Substitutions in an antibody Fv modelled against a Copia-like N-terminal domain

The starting design was an antibody Fv that sat, mainly by its heavy-chain loops, on a helical surface and an adjoining loop of its target, a retrotransposon Copia-like N-terminal domain-containing protein from Pentapetalae. All structures and binding effects described here came from computation, and none was measured. Residues are numbered sequentially along each chain, not by an antibody numbering scheme.

Target sequence: MAIVNLLPPSKGDHPGHLLVPIKLNRTNYPYWSKSMIHALTAKNKIGFINGSIEQPSEKDQPTEYTLWNQRNNMILSWLTHSVEPDLAKGVIHAKTAYQVWEDFKDQFS

Starting design: VH: EVQLVQSGAEVKKPGESLKISCQAFGYDDFLNPVEWIRQMPGQGLEWIGLIWPINSATNYNENFKGQATLSADKSSSTAYLQWSSLKASDTAMYFCARQPDYGGHSRALHYWGQGTMVTVSS VL: DVVMTQTPLSLPVTPGEPASISCTSGQSLLSSDGIIRLHWYLQKPGQSPKLLIYKVSDRASGVPDRFSGSGSGTDFTLKISRVEAEDVGVYFCSQFRNLRRTFGQGTKLEIK

Predicted structure:
């Protein structure tokens, strides 16, 4: 895993931040997904939803795991705030941003 | 329908370089990687590596690091495999492959290009 | 890399009879997300490989139900309940872990 993908969060990276101008509902997935992809790409975080930044072993790489987990949880929070409330239940129970994104793709695409 | 279309067959001499392409049609999701696999005549499948076009992230089979280079052009939906300093033992069919642009397939390679035959001989 | 070992490497079969192919991994394929990324491909003569079974047991679209997959941990099996002539080809198992893919050596199924 490239160390640059685990750098500290930037000044604008807060849990609970609304990354896109609309929330995901059952009718707008194409627009929402492209907007979210643009936002996450701009923040250099797209690798968490496309799977290119794999979760490190907590046992073998505890420092990398902690940094990864912090980023993953921040992205989960962004995703939770980016969906209408009736969709949020699936997001708050998920362990990885990658799995949440795959679940949305399966459900809405 | 999804199609992966690869560039045509090539005949090369030892020491030359290779650049082959894989263009996706009907594929709307650029978050998924393009994978490259080769098959020497009469032999099994060897994974070369993969590239995510959206962020240019790559991972390679260690046996091919330094020889294979993967790149992608999102605007043309095209991925490229470059191979430096070809040897006769690099004679093989080269495939590109991708998982579906919809979820639930967990890295299964549903779409395969038709293959590019590369022959390296003096 | 995770070594994938297939047996048998050559499988002559009488049409209408069952066939079974084993795939064994050098380490567990269970990922931290609980998913086993063990897939099966069929390469018919002169063609590109085609996905047959994914995630151990899920059939790809258009694959007949005479094909089934099973297994866990390190030991996986592809079964064909009644072999037909169109099933001739080379079967490959594949794993994906740690952003790397490996394939088994292939099992050549042929009509005897």

In CDR-H1, heavy D29 formed a salt bridge with target K105, and heavy L31 lay against target I37, I46, N50 and W101, a largely hydrophobic patch. In CDR-H2, heavy W52 covered target N50, G51 and S52 and hydrogen-bonded to the N50 backbone. Heavy I54 and N55 both rested on target I46, with N55 also hydrogen-bonding to target S52. From CDR-L3, light L99 lay along target S52 and E54 and bonded to E54 through its own backbone.

(1) Carrying heavy F30I, the binder was predicted to bind better than the starting design. The phenylalanine, in CDR-H1, had made no lasting contact with the target. The isoleucine settled against target I37, and neighbouring heavy L31 gained contact with target I49. A compact, branched side chain probably fitted this aliphatic patch more readily than a flat ring. The substitution was carried forward.

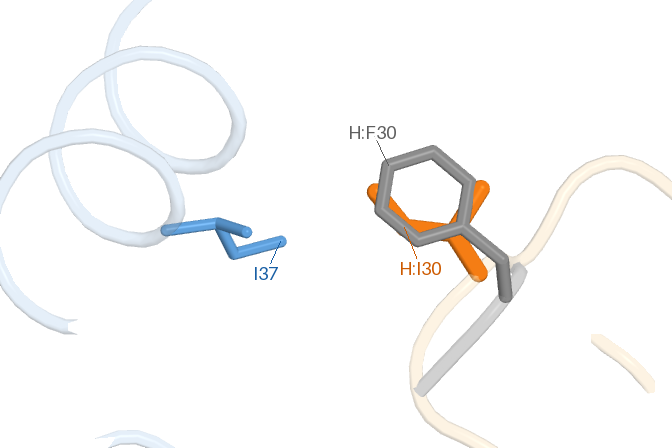
Heavy F30I beside target I37, with the old side chain in gray, the new one in orange and the target in blue. Dashes in these pictures mark polar contacts in a single prediction; the text counts only contacts that most of the models share.

(2) By the model's reckoning, the light L99S variant was a weaker binder than the best design so far. The serine hydrogen-bonded to target E54 and the G51 backbone, and heavy R107 gained a bond to the target N50 backbone. The serine still touched E54, but the leucine's packing against target S52 was gone. New hydrogen bonds must compete with water, and these apparently did not repay the loss of nonpolar cover. Leucine was retained.

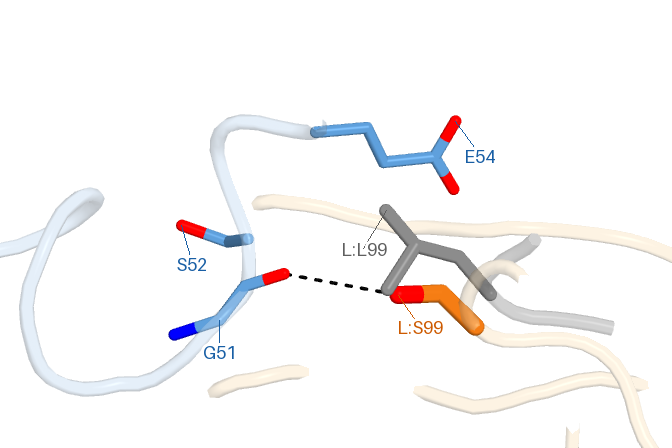
Light L99S with target G51, S52 and E54.

(3) Under the heavy A57K variant, interaction with the target was predicted to be essentially unaffected. The alanine, in CDR-H2, had only grazed target S52, whereas the lysine lay against it and hydrogen-bonded to its backbone. Light S32 also gained a bond to target Q55. Ordering a long, flexible side chain may have cost about as much as these contacts returned, and the substitution was not kept.

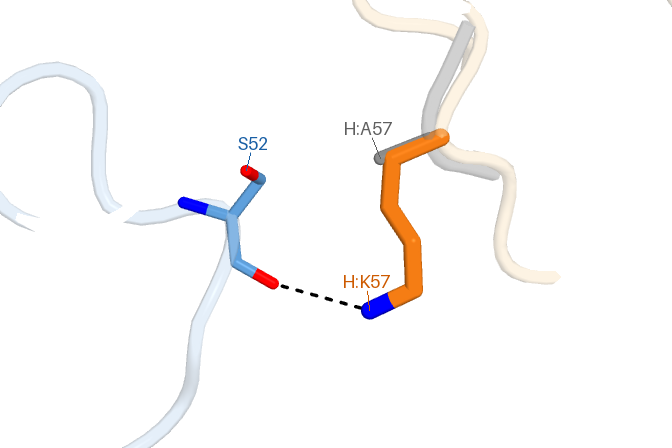
Heavy A57K next to target S52.

(4) In the prediction, the light S32N variant looked like neither a better nor a worse binder than the best design so far. Serine and asparagine alike merely brushed target Q55 from CDR-L1. Exchanging small polar residues at the rim of the interface evidently mattered little, and serine stayed.

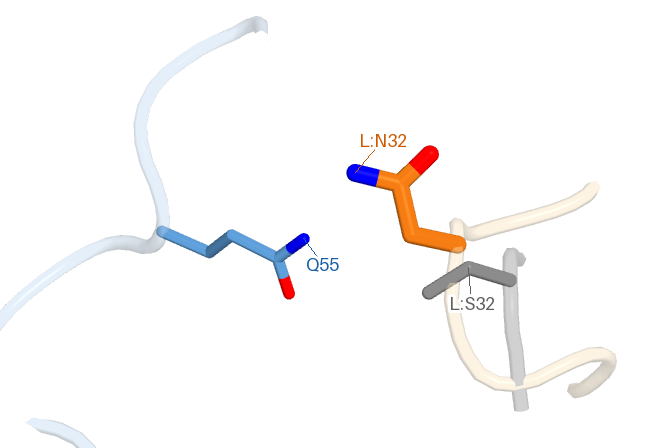
Light S32N near target Q55.

(5) With heavy W52F, the binder's predicted binding improved on that of the best design so far. The phenylalanine still lay on target N50 and S52, but gave up the tryptophan's contact with G51 and its hydrogen bond to the N50 backbone. Heavy R107, in CDR-H3, now bonded to that backbone, and the backbone bond from light L99 to target E54 reappeared. A smaller, wholly nonpolar ring may have covered the site while leaving its neighbours better placed. The substitution was carried forward with heavy F30I.

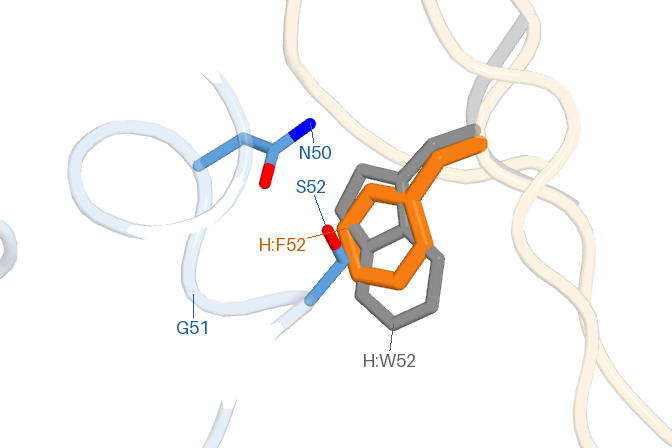
Heavy W52F against target N50, G51 and S52.

(6) The model judged the heavy D29R variant a far weaker binder than the best design so far. The aspartate's salt bridge with target K105 gave way to a close approach of like charges. The arginine did lie against K105 and hydrogen-bond to target S109, and heavy H105 gained contact with target Q99 and E102. Replacing attraction with repulsion most likely outweighed these additions, and aspartate was retained.

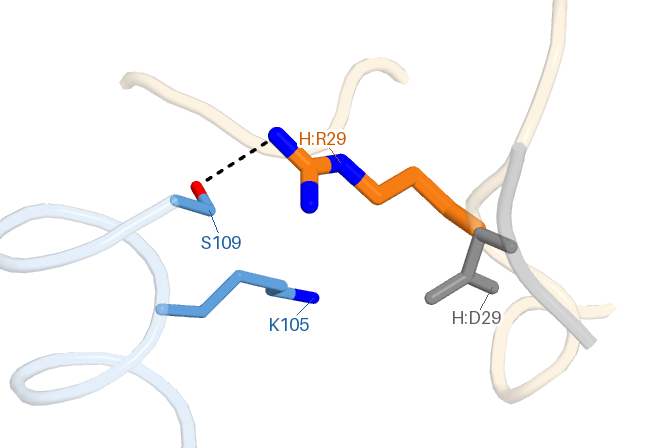
Heavy D29R with target K105 and S109.

(7) Under heavy G103N, interaction with the target was computed to be disfavoured. The glycine, in CDR-H3, had skimmed target E102, K105, D106 and S109, while the asparagine held no consistent contact. Elsewhere, the heavy D101 backbone bonded to target K105, and heavy H105 met target Q99 and E102. This shift suggested that the loop needed glycine's small size or backbone freedom to lie close to the target. Glycine was kept.

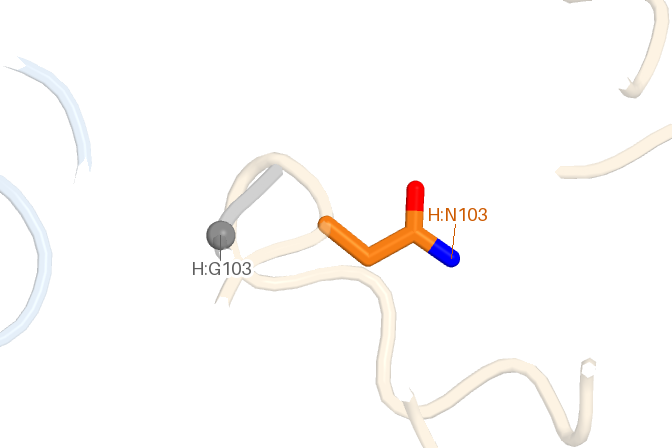
Heavy G103N, with the old binder laid onto the new pose and no target residue near enough to be drawn.

(8) The variant combining heavy L31F/N55R/R107T with light L99K looked, by prediction, like a far worse binder than the best design so far. It could not be placed reliably on the target, so its new contacts were unknown. Previously, heavy L31 had filled the hydrophobic patch, heavy N55 had joined target I46 and S52, and light L99 had covered the target loop. Heavy R107 had lain on target Y98, hydrogen-bonding to it and to the N50 backbone. Disturbing so much of the interface plausibly explained the result, but no single substitution could be blamed. None was kept.

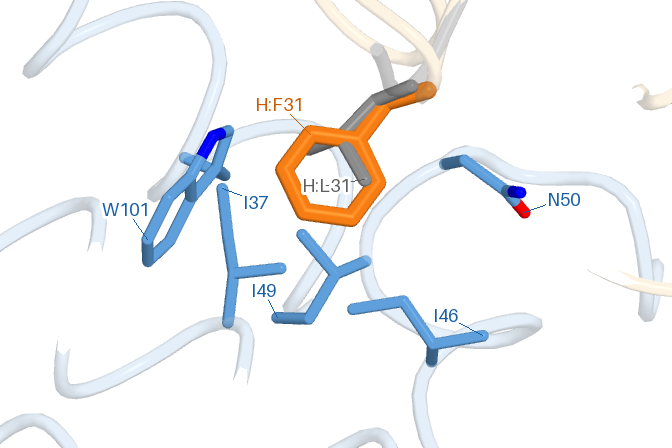
Heavy L31F among target I37, I46, I49, N50 and W101, with the variant laid onto the earlier design's pose.

(9) Carrying heavy N32G/G103Y/R107S and light L99S, the binder was predicted to be severely impaired relative to the best design so far. Again the model found no dependable binding arrangement. Heavy N32 had only brushed target E102 and K105, but the other substitutions put a bulky ring in place of the CDR-H3 glycine, removed the arginine that reached target Y98 and N50, and shortened the leucine over target S52. Light L99S had already been unfavourable alone, although the shares of this larger loss could not be separated. The set was discarded.

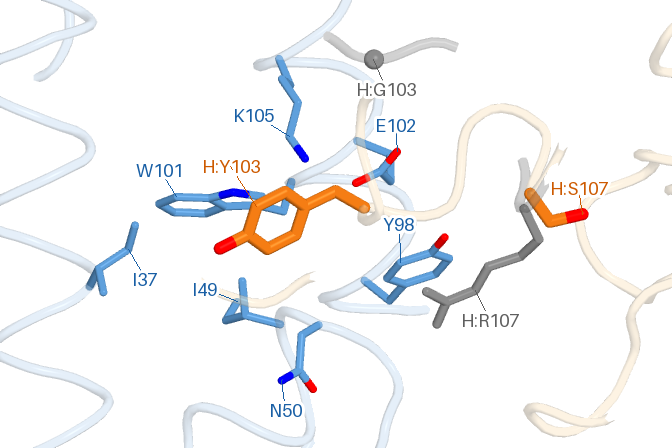
Heavy G103Y/R107S with target I37, I49, N50, Y98, W101, E102 and K105, the variant being laid onto the earlier design's pose.

(10) By the model's reckoning, the heavy N55W variant was a much weaker binder than the best design so far. The asparagine had rested on target I46 while hydrogen-bonding to S52, and with tryptophan no credible complex emerged. The indole was probably too large for this site, even with a hydrophobic target residue alongside. That reading also fitted the earlier combination containing heavy N55R. Asparagine remained.

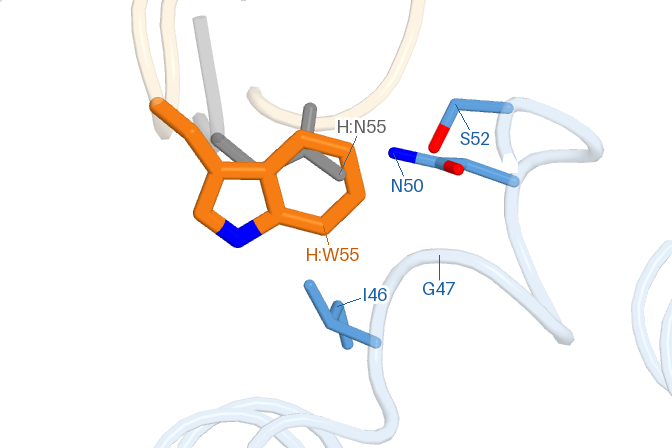
Heavy N55W with target I46, G47, N50 and S52.

(11) When heavy A57K was tried again, now alongside heavy W52F, the predicted interaction was about the same as for the best design so far. The lysine once more lay against target S52, which alanine scarcely reached, but this time made no hydrogen bond to it. The heavy L31 backbone gained a bond to target N50. Added contact with S52 from this position thus seemed to offer little in either background, and alanine stayed.

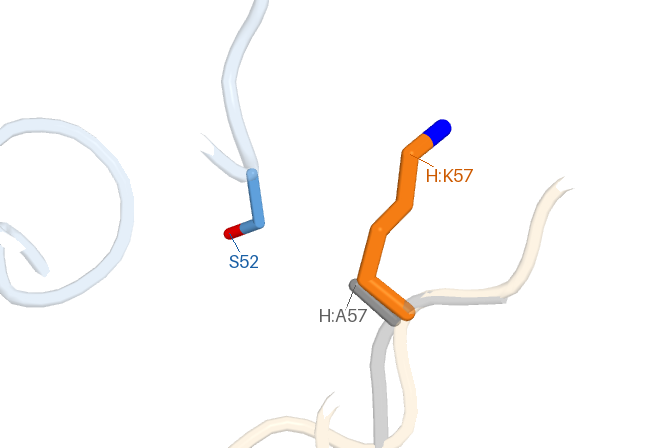
Heavy A57K beside target S52.

(12) The variant with heavy D101I/Y102K and light L30V/S32G looked, in the model, like a better binder than the best design so far. Heavy D101 had made only glancing contact with target K105, and heavy Y102 with K105 and S109. Now the heavy I101 backbone hydrogen-bonded to K105, while heavy K102 lay against target D106 and S109 and bonded to the S109 backbone. The heavy G103 backbone also gained a bond to D106. Light position 30 had no lasting contact before or after, and light position 32 lost its faint touch on target Q55 and K95. Closer seating of CDR-H3, with a lysine near the acidic D106, was the likeliest explanation, though no substitution was tested alone. All four were carried forward.

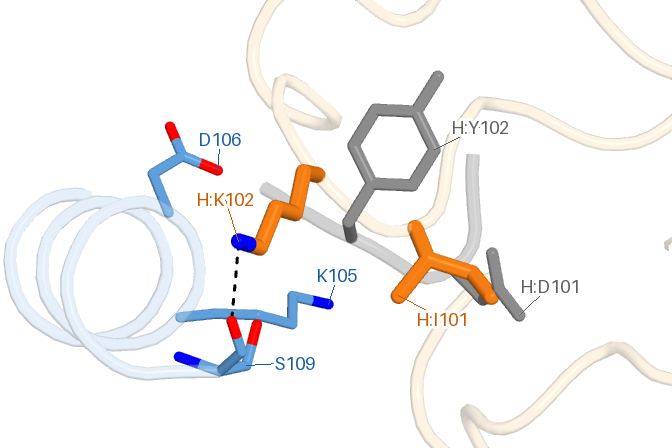
Heavy D101I/Y102K with target K105, D106 and S109.

(13) Carrying heavy N32Q, the binder was expected to bind less well than the best design so far. The asparagine, in CDR-H1, had lightly touched target E102 and K105, and the longer glutamine reached far enough to hydrogen-bond to E102. The contacts did not explain the loss. Asparagine was retained.

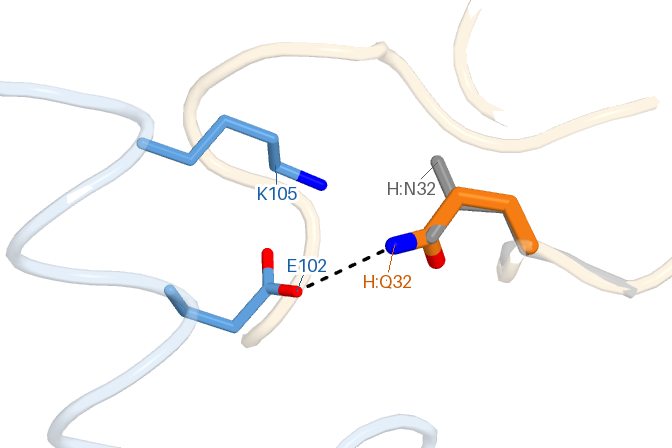
Heavy N32Q near target E102 and K105.

(14) The model made the heavy F52H variant a weaker binder than the best design so far. The histidine kept contact with target N50 and S52 and hydrogen-bonded to the N50 backbone, as tryptophan once had. Heavy R107 moved its bond from that backbone to the backbone of target G51. Heavy I30 lost target I37, and heavy K102 lost its packing on target S109, while heavy I101 and K102 came to lie on target K105. Both rings able to donate a hydrogen bond had thus fared worse than phenylalanine, suggesting that the position was best served by plain nonpolar cover. Phenylalanine was kept.

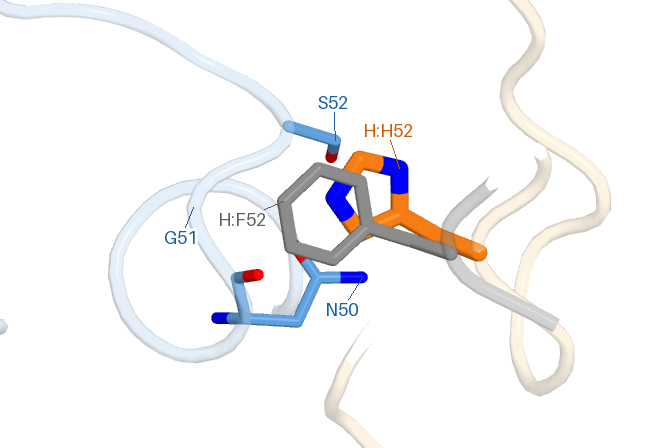
Heavy F52H against target N50, G51 and S52.

(15) Under the heavy Q99M variant, the predicted interaction with the target hardly changed. The glutamine, at the base of CDR-H3, had only just reached target Y98, and the methionine made no persistent contact. Heavy R107 lost its bond to the target N50 backbone, which implied that this bond was not decisive by itself. Glutamine stayed.

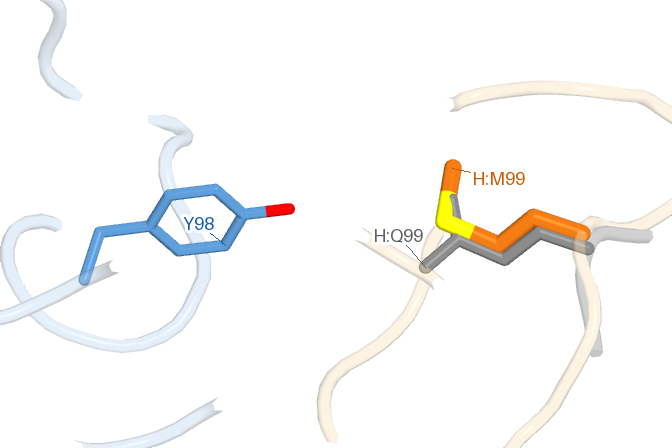
Heavy Q99M near target Y98.

(16) As modelled, the heavy R107Q variant looked like a worse binder than the best design so far. The arginine had lain on target Y98 and hydrogen-bonded to both Y98 and the N50 backbone, whereas the glutamine only grazed target G51 and Y98. Heavy I54 and N55 also came away from target I46, and N55 lost its bond to S52. New bonds from light S31 to target E54 and from the light G32 backbone to target Q55, along with contact between heavy K102 and target K105, did not compensate. Arginine's reach and flat, charged end probably helped to hold the heavy chain in place, consistent with the poor showing of the combinations that put threonine or serine here. Arginine was retained.

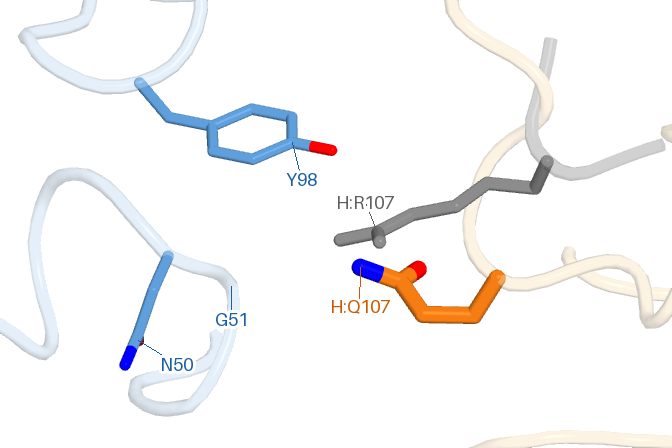
Heavy R107Q with target N50, G51 and Y98.

The best design overall was variant 12, which carried heavy F30I/W52F/D101I/Y102K and light L30V/S32G. It was predicted to bind far better than the starting design, and its interface was modelled with confidence.

Final design: VH: EVQLVQSGAEVKKPGESLKISCQAFGYDDILNPVEWIRQMPGQGLEWIGLIFPINSATNYNENFKGQATLSADKSSSTAYLQWSSLKASDTAMYFCARQPIKGGHSRALHYWGQGTMVTVSS VL: DVVMTQTPLSLPVTPGEPASISCTSGQSLVSGDGIIRLHWYLQKPGQSPKLLIYKVSDRASGVPDRFSGSGSGTDFTLKISRVEAEDVGVYFCSQFRNLRRTFGQGTKLEIK

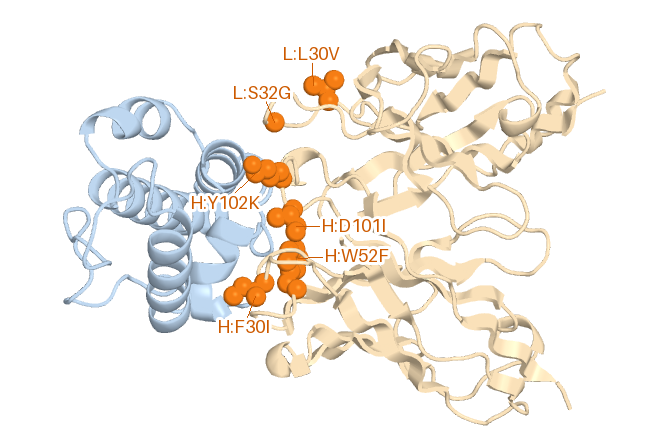
The whole final complex, with the target in pale blue, the binder in pale orange and the side chains that differ from the start as orange spheres.

Taken together, the predictions favoured aliphatic side chains at heavy 30, 31 and 54 for the hydrophobic patch of target I37, I46, I49 and W101, and an acidic residue at heavy 29 facing target K105. Around target N50 to E54, they favoured phenylalanine at heavy 52, a compact polar asparagine at heavy 55 and leucine at light 99. In CDR-H3, they favoured arginine at heavy 107 against target Y98, and glycine at heavy 103 in a loop lying close to target K105, D106 and S109. Heavy I101 and K102 suited that loop, although they were supported only as part of a set. The substitutions tried singly at heavy 57, heavy 99 and light 32 made little difference. The predictions argued against a positive charge at heavy 29, added bulk at heavy 32, 55 or 103, a shorter side chain at heavy 107, and trading nonpolar cover for hydrogen bonds at heavy 52 or light 99.